Interviewer: What is the target, and where does the binder sit?

Designer: The target is a ferritin from Myxococcota. The site is a mostly helical surface, with a hydrophobic patch bordered by charged residues, and the binder is a three-helix minibinder of 75 residues. All structures and outcomes here are computed predictions, not measurements.

Interviewer: The target sequence is: MDQLAFTDESVGFDGLIDDDSIEQLKSFCRGEIAAVETYRQAIAATNEEWLAQELQRNLASHEARVTMLRRRIEELGGDPPASSGPWGAFAKVVEGTAVAIGGPKAALSALVEGEDHGLKDYRDDLEELDCESHVLVRDVILPQQVSTLRTLADLKRLVA

The starting binder is: GVPALKRKADEAFEELKREIPPNEARSFKGFLEKIRGFFEDLQAENAGQFEEDFDIMFDFTERLINYLNKVIASL

Backbone model:
């Protein structure tokens, strides 16, 4: 048989960089899955169609980011997370309690806290990424995170 | 209700202790402190109502913060 099956040379120094990048991408992905779950809780608690539609647009943005992050993790040879993990467990307790006590307004306020935190995480941690993943986050995902935060802050003011 | 919230909080606490990566402990503690502030504000807006729910949430956040302080100290 032909010796075209060369040893994969990408495992060396670049493989270690990819491992760090994979773990950071998984962390971002778990955060996005948690956002999806908490937006679903907030939408389920909302009686007003216009507000549900706006929240659905933000939900769709987070779902698209989950897809992008999963794909990038797979491209690097990692296994994408299937769940939000410990972040999701915490976030769901917080959002569910906010909904139960304060209705739609408190639900939006808790989502704003999550969006603020997600923005901080992207800004603080994008330097952990390999170059291609850094460009994806900087040029595509981070602008989407800024947009969902701003939209949600505006919605909170309208509900007040 | 309140018994369900207590159970969910206890389960989430045990999952977080088991699963949280040590290098995310500072970030998660920062978020917990923001969420404690959020519930303090919500409690002020709902004076005298939902006392058991707030007690559960403050206990939950304090237990996690105390645990994460230990994790951070061991880094």
């Amino acid at each position: 048989m032909d010796q075209l099956a060369f040893t994969d040379e990408s495992v060396g120094f670049d493989g270690l960089i990819d491992d760090d990048s994979i773990e950071q991408l998984k962390s971002f992905c778990r955060g996005e899955i948690a956002a999806v779950e908490t937006y679903r809780q907030a939408i389920a608690a909302t009686n007003e169609e216009w507000l549900a539609q706006e929240l659905q647009r933000n939900l769709a943005s987070h779902e698209a980011r989950v897809t992008m992050l999963r794909r990038r993790i797979e491209e690097l040879g990692g296994d994408p997370p299937a769940s939000s993990g410990p972040w999701g467990a915490f976030a769901k307790v917080v959002e569910g309690t906010a909904v139960a006590i304060g209705g739609p307004k408190a639900a939006l306020s808790a989502l704003v806290e999550g969006e603020d935190h997600g923005l901080k995480d992207y800004r603080d941690d994008l330097e952990e990424l390999d170059c291609e993943s850094h460009v994806l986050v900087r040029d595509v995902i981070l602008p989407q995170q800024v947009s969902t935060l701003r939209t949600l802050a505006d919605l909170k003011r309208l509900v007040a | 209700g309140v018994p369900a919230l207590k159970r969910k909080a206890d389960e989430a606490f045990e999952e977080l202790k088991r699963e949280i990566p040590p290098n995310e402990a500072r970030s998660f503690k920062g978020f917990l402190e923001k969420i404690r502030g959020f519930f303090e504000d919500l409690q002020a807006e709902n004076a005298g109502q939902f006392e058991e729910d707030f007690d559960i949430m403050f206990d939950f956040t304090e237990r996690l913060i105390n645990y994460l302080n230990k994790v951070i100290a061991s880094l």

What does F31G do?

Designer: It is predicted to be deleterious. Binder Phe31, on helix 2, lies against target Trp87, Phe90, Glu113, Gly114 and His117. With glycine, the binder has no reliable placement. Removing the ring probably empties that space and also loosens the helix.

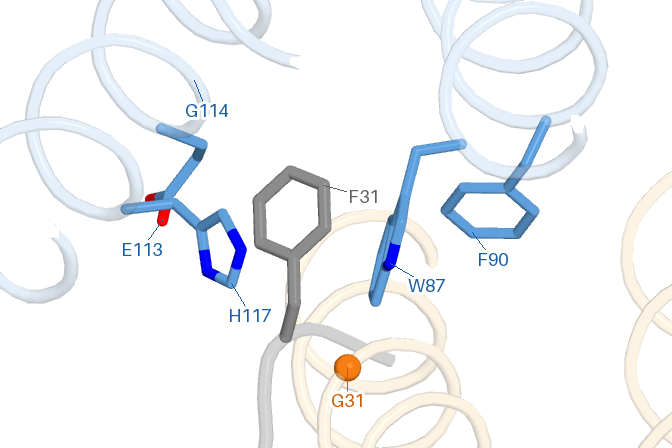
F31G near target Trp87, Phe90 and His117, with the old side chain gray, the new orange and target residues blue. Here and below, any dashes link polar atoms that lie close in one sampled model; the text counts only contacts that most of the models share.

Interviewer: What about E15R/L16F/F28I/F31I?

Designer: That is inferior to the start by the score. Binder Glu15 and Leu16 sit by target Pro86, while binder Phe28 and Phe31 cover target Trp87 and Phe90. The variant's position is uncertain. Isoleucines may cover those rings poorly, but no single change can be blamed.

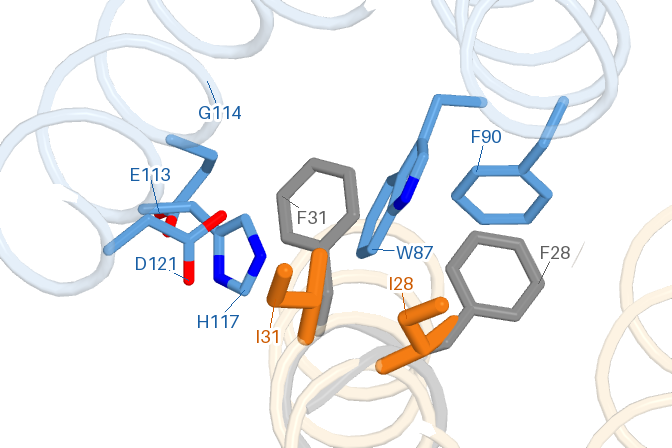
F31I and F28I overlaid on the earlier pose, near target Trp87, Phe90 and His117.

Interviewer: And A12T/F28V/I35P/F60Y?

Designer: The set is predicted to be deleterious. Binder Ala12 originally meets target Ala89, and the other three residues all meet target Phe90. No dependable new contacts emerge. Proline inside helix 2 is a plausible culprit, since it breaks backbone hydrogen bonding, but it is not tested alone.

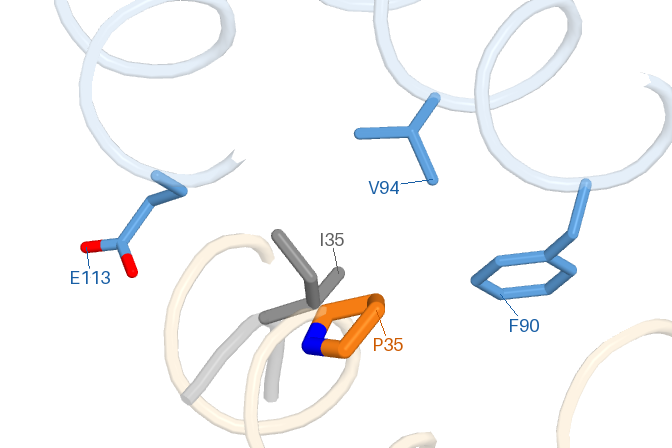
I35P with target Phe90, Val94 and Glu113.

Interviewer: How does N46S fare?

Designer: By the score, it is inferior. Binder Asn46, in a loop, only grazes target Ile101, yet serine leaves the docking uncertain. The contacts do not explain this.

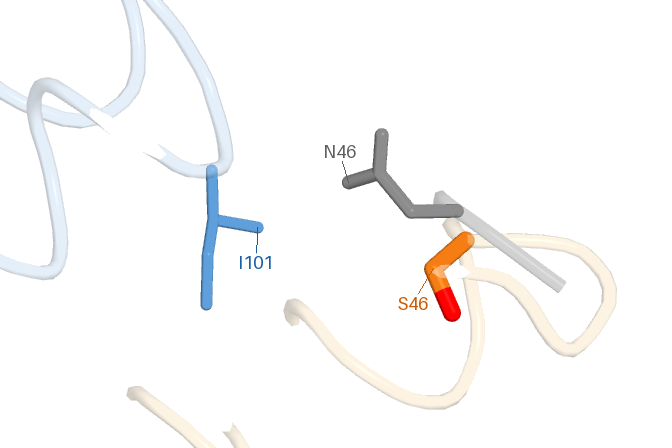
N46S beside target Ile101.

Interviewer: What happens with L5N/E15T/L16F/F39L?

Designer: These changes are predicted to be deleterious. Binder Leu5 and Glu15 brush the site from helix 1, Leu16 meets target Pro86, and binder Phe39 covers target Val94 and Thr97. The variant has no clear placement, perhaps because several hydrophobic side chains are reshaped at once.

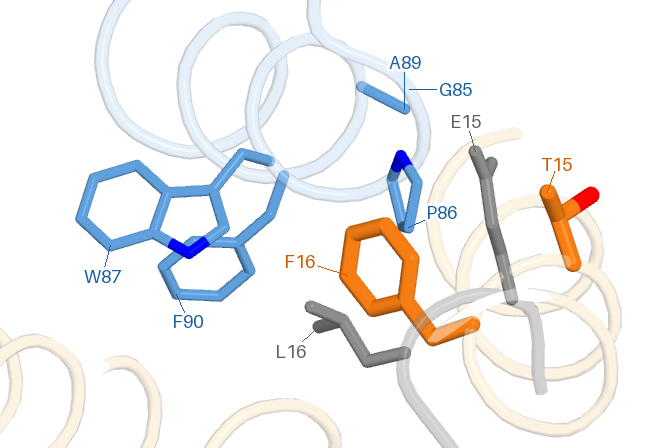
L16F and E15T near target Gly85, Pro86 and Ala89.

Interviewer: And the round with A12G/E19D/L32F/M57R?

Designer: It scores as inferior. Binder Ala12, Glu19 and Leu32 touch target Ala89, Pro86 and Phe90 respectively, and binder Met57, on helix 3, rests on target Val93, Val94 and Thr97. The new arrangement is unresolved. Burying arginine's charge against valines could be costly, though the other changes may contribute.

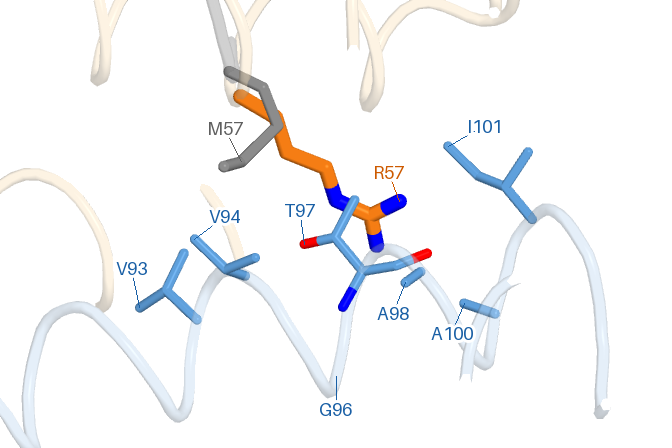
M57R overlaid on the earlier pose, near target Val93, Val94 and Thr97.

Interviewer: What does F39L do by itself?

Designer: Alone, it is predicted to be deleterious. The binder's contact with target Val94 and Thr97 gives way to an uncertain placement. Leucine is still hydrophobic, so the ring's reach or flat shape seems to matter.

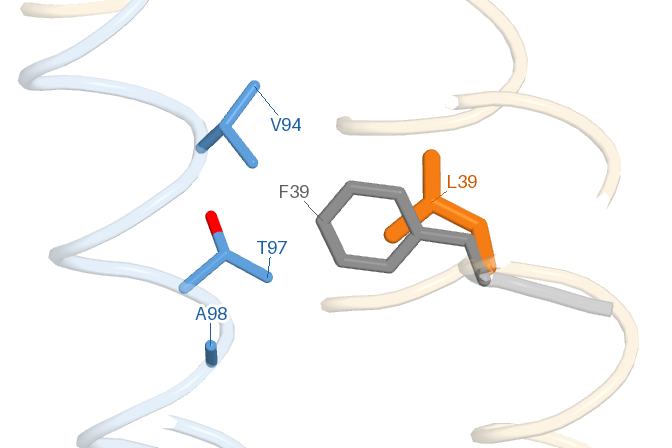
F39L with target Val94, Thr97 and Ala98.

Interviewer: How about S27F/F31S/L42Y/M57S?

Designer: That combination is inferior by the score. Binder Ser27 loses the hydroxyl that hydrogen bonds to target Asp121, binder Phe31 and Met57 become small and polar, and Leu42 grows beside target Ile101. Any of these could explain why no convincing complex emerges.

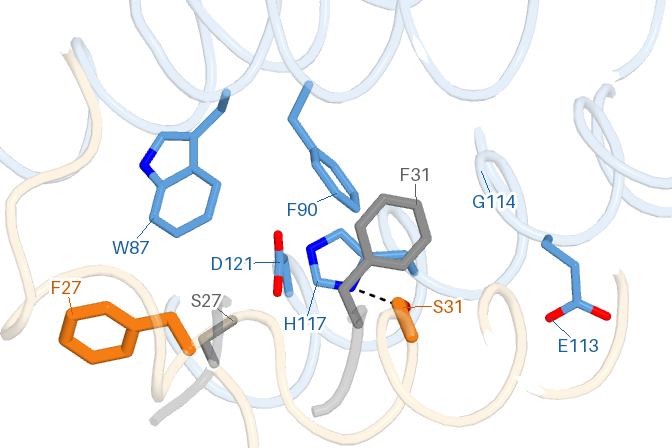
F31S and S27F near target Trp87, His117 and Asp121.

Interviewer: What comes of F38Q?

Designer: It is predicted to be deleterious. Binder Phe38, on helix 2, sits over target Ala98, Ser109 and Ala110, whose small side chains leave room for a ring. With glutamine the docking is unclear, and a flexible, polar amide probably fills that space poorly.

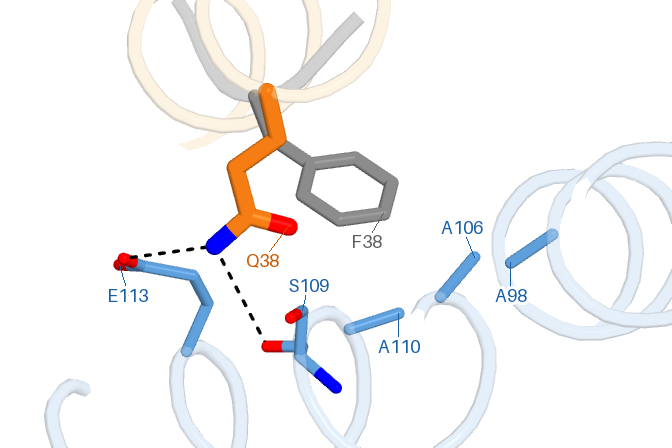
F38Q with target Ala98, Ser109 and Ala110.

Interviewer: And F28Y/F38L/N46S/F50W?

Designer: This variant scores as inferior. It alters binder rings facing target Trp87, Ala110 and Ile101, and cannot be placed reliably. Since N46S is unfavorable alone, the round says little about the ring changes.

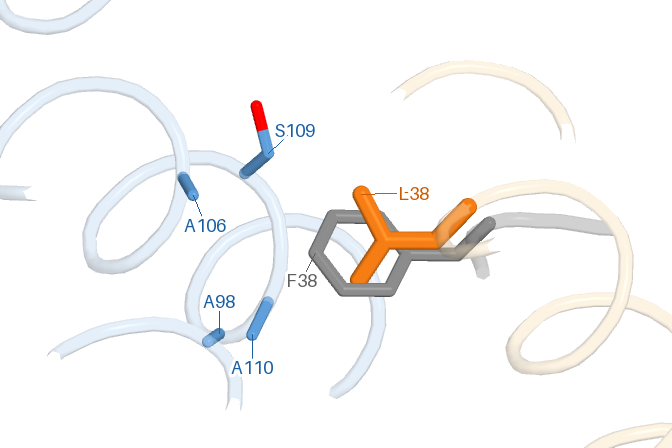
F38L with target Ala98, Ala106, Ser109 and Ala110.

Interviewer: What is the outcome for L42F?

Designer: The change is predicted to be deleterious. Binder Leu42, late in helix 2, leans on target Ile101, while phenylalanine yields no trustworthy contacts. The larger, stiffer side chain may not fit.

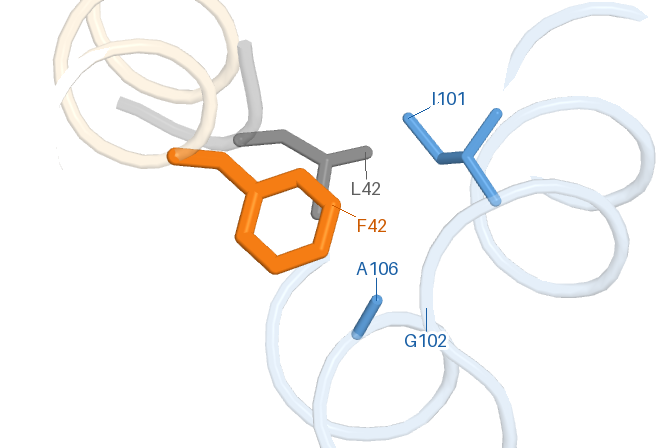
L42F with target Ile101, Gly102 and Ala106.

Interviewer: And R7K?

Designer: It is predicted to be neutral. Neither side chain at this helix 1 position makes lasting contact with the target, and the charge is conserved. Binder Leu16 picks up a contact with target Phe90, without evident benefit. The change is not kept.

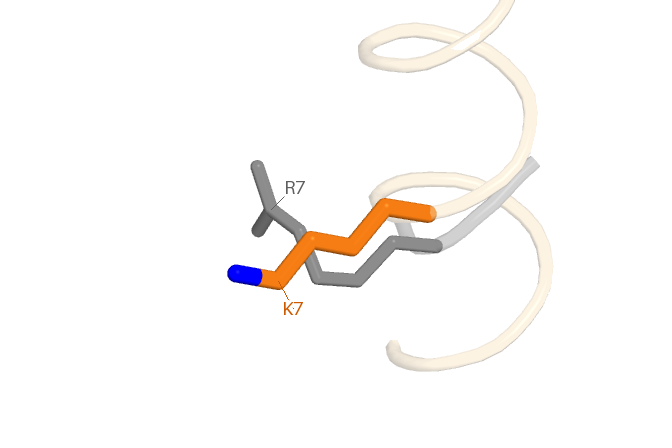
R7K, with no target residue close enough to be drawn.

Interviewer: What does F54P do?

Designer: By the score, it is inferior. Binder Phe54 presses against target Ile101, and the proline variant has no settled position. Proline removes the ring and may distort helix 3, effects that cannot be separated here.

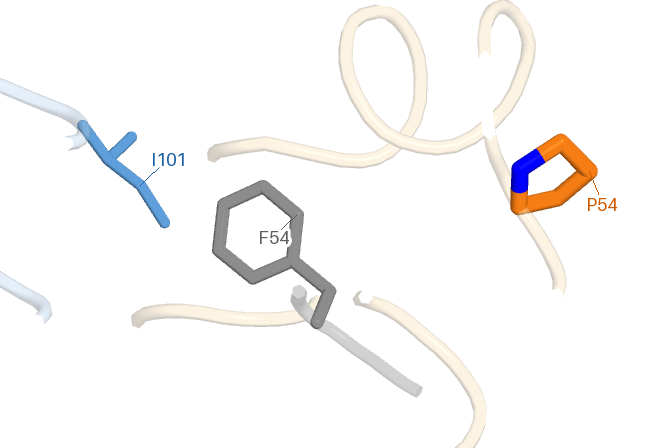
F54P overlaid on the earlier pose, beside target Ile101.

Interviewer: How does I35A compare?

Designer: It is predicted to be deleterious. Binder Ile35 fits among target Phe90, Val94 and Glu113, in the middle of the interface. Alanine leaves the docking in doubt. It suits helices well, so lost hydrophobic bulk is the likelier cause.

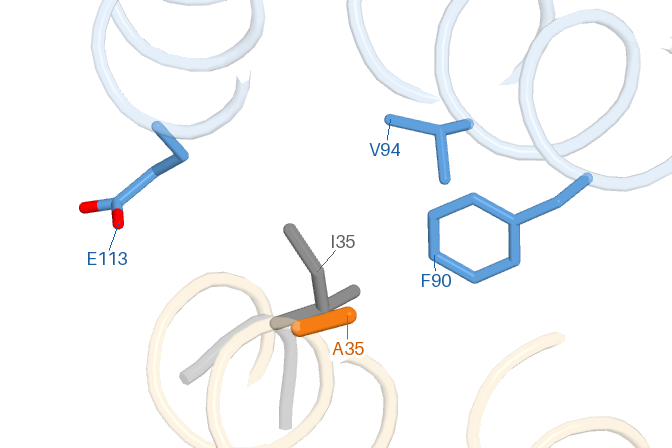
I35A with target Phe90, Val94 and Glu113.

Interviewer: What about N46V?

Designer: It is inferior by the score, and the start remains the best design so far. The glancing contact with target Ile101 again gives way to an uncertain complex. With serine and valine both disfavored, asparagine may be supporting the shape of the binder's loop.

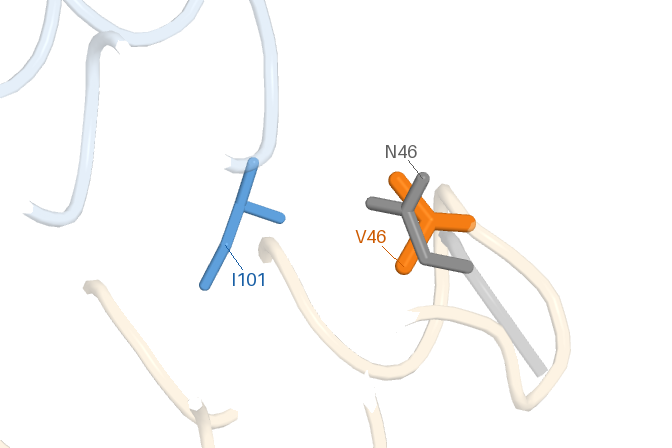
N46V beside target Ile101.

Interviewer: And E15I/P21E/G30E/F50Y?

Designer: This set is predicted to be strongly beneficial, and all four changes carry forward. Where binder Glu15 only skims the surface, Ile15 settles against target Pro86 and Ala89, a nonpolar match. Binder Glu30 forms a salt bridge with target Lys120, which glycine cannot offer. Binder Tyr50 keeps the loop's contact with target Ile101. Elsewhere, binder Glu24 and Ser27 gain packing against target Trp87, as does binder Lys34 against target Glu113.

There are possible costs, since binder Glu21 and Glu30 approach like charges on target Glu23 and Asp124 respectively. No change is isolated, so the credit belongs to the set.

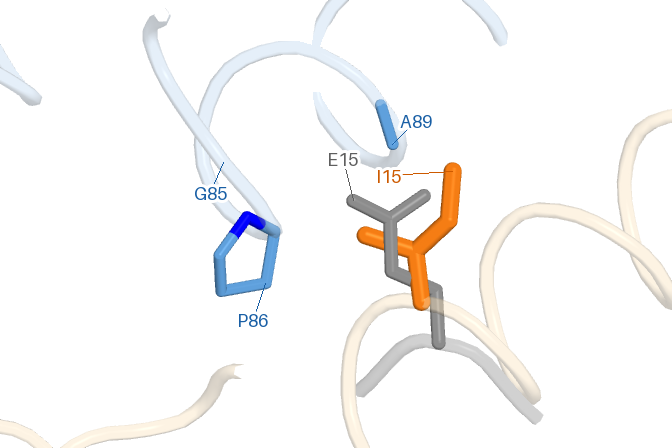
E15I with target Gly85, Pro86 and Ala89.

Interviewer: From that design, what does E19W/E30T/F39S/F60A do?

Designer: It is far inferior by the score. Binder Thr30 cannot keep the salt bridge to target Lys120, the rings covering target Phe90, Val93, Val94 and Thr97 are removed, and a bulky tryptophan replaces a glutamate near target Pro86. No reliable complex remains, plausibly from the combined losses.

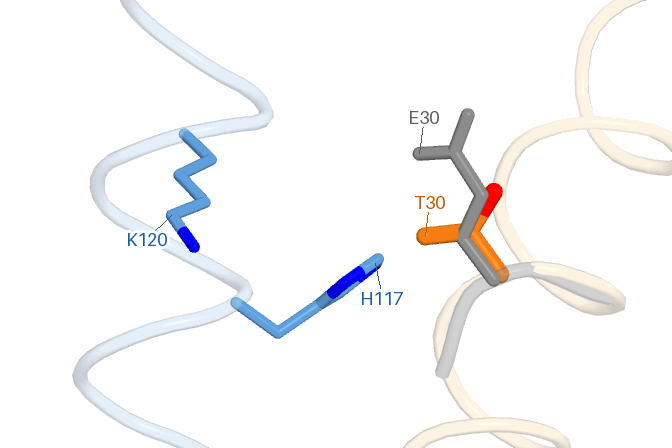
E30T with target His117 and Lys120.

Interviewer: How does E24G fare?

Designer: It is predicted to be strongly deleterious. Binder Glu24, early in helix 2, hydrogen bonds to target Ser27 and Trp87 and forms a salt bridge with target Arg30. Glycine keeps none of this. The binder's own Ser27 also loses its packing against target Trp87 and its hydrogen bonds to target His117. A new contact between binder Leu16 and target Phe90 does not compensate. The glutamate appears to anchor this end of the helix, and it stays.

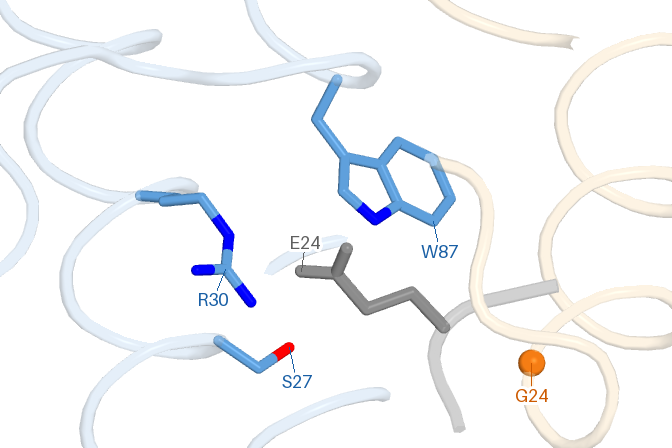
E24G with target Ser27, Arg30 and Trp87.

Interviewer: And F60L?

Designer: By the score it is superior to the best design so far, and it is kept. Binder Phe60, on helix 3, touches target Phe90 and Val93, whereas leucine retains only Phe90. Binder Ile15 also loses its contact with target Pro86. The contacts therefore do not explain the gain, though leucine may fit more easily beside the target's ring.

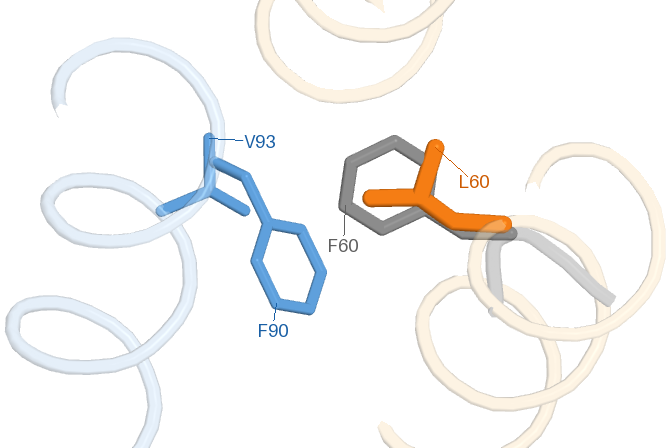
F60L with target Phe90 and Val93.

Interviewer: Which design is best overall?

Designer: The one carrying E15I/P21E/G30E/F50Y/F60L, which is far superior to the start by the score. Its sequence is: GVPALKRKADEAFEILKREIEPNEARSFKEFLEKIRGFFEDLQAENAGQYEEDFDIMFDLTERLINYLNKVIASL

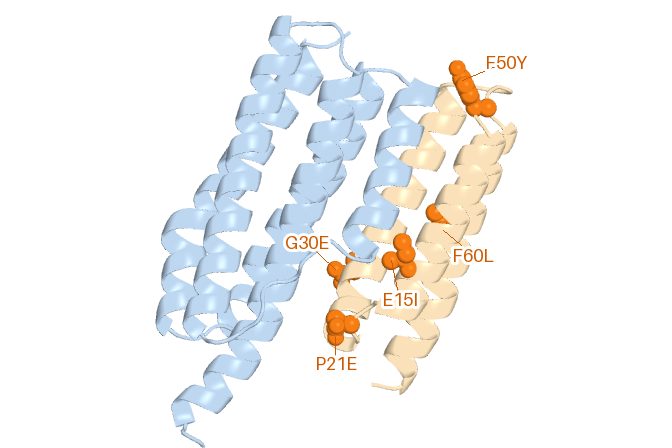
The final complex, with the target pale blue, the binder pale orange and side chains that differ from the start as orange spheres.

Interviewer: What does this target want from a binder?

Designer: The predictions favor a closely fitted hydrophobic face on helix 2. That means binder Phe31 against target Trp87 and Phe90, binder Ile35 and Phe39 around target Val94, binder Phe38 over target Ala98 and Ala110, and binder Leu42 beside target Ile101. The binder's Phe54 and Met57 extend that face on helix 3, where leucine is preferred to phenylalanine at position 60.

At the rim, they favor complementary polar groups, most clearly binder Glu24 facing target Arg30. Binder Glu30 and Lys34 pair with target Lys120 and Glu113, though Lys34 is never varied, and the binder's Ile15, Glu21, Glu30 and Tyr50 are supported only as a group.

They disfavor shrinking the central hydrophobic side chains of helix 2 or making them polar, putting a ring at binder position 42, placing proline within the contact helices, and swapping binder Asn46 for serine or valine.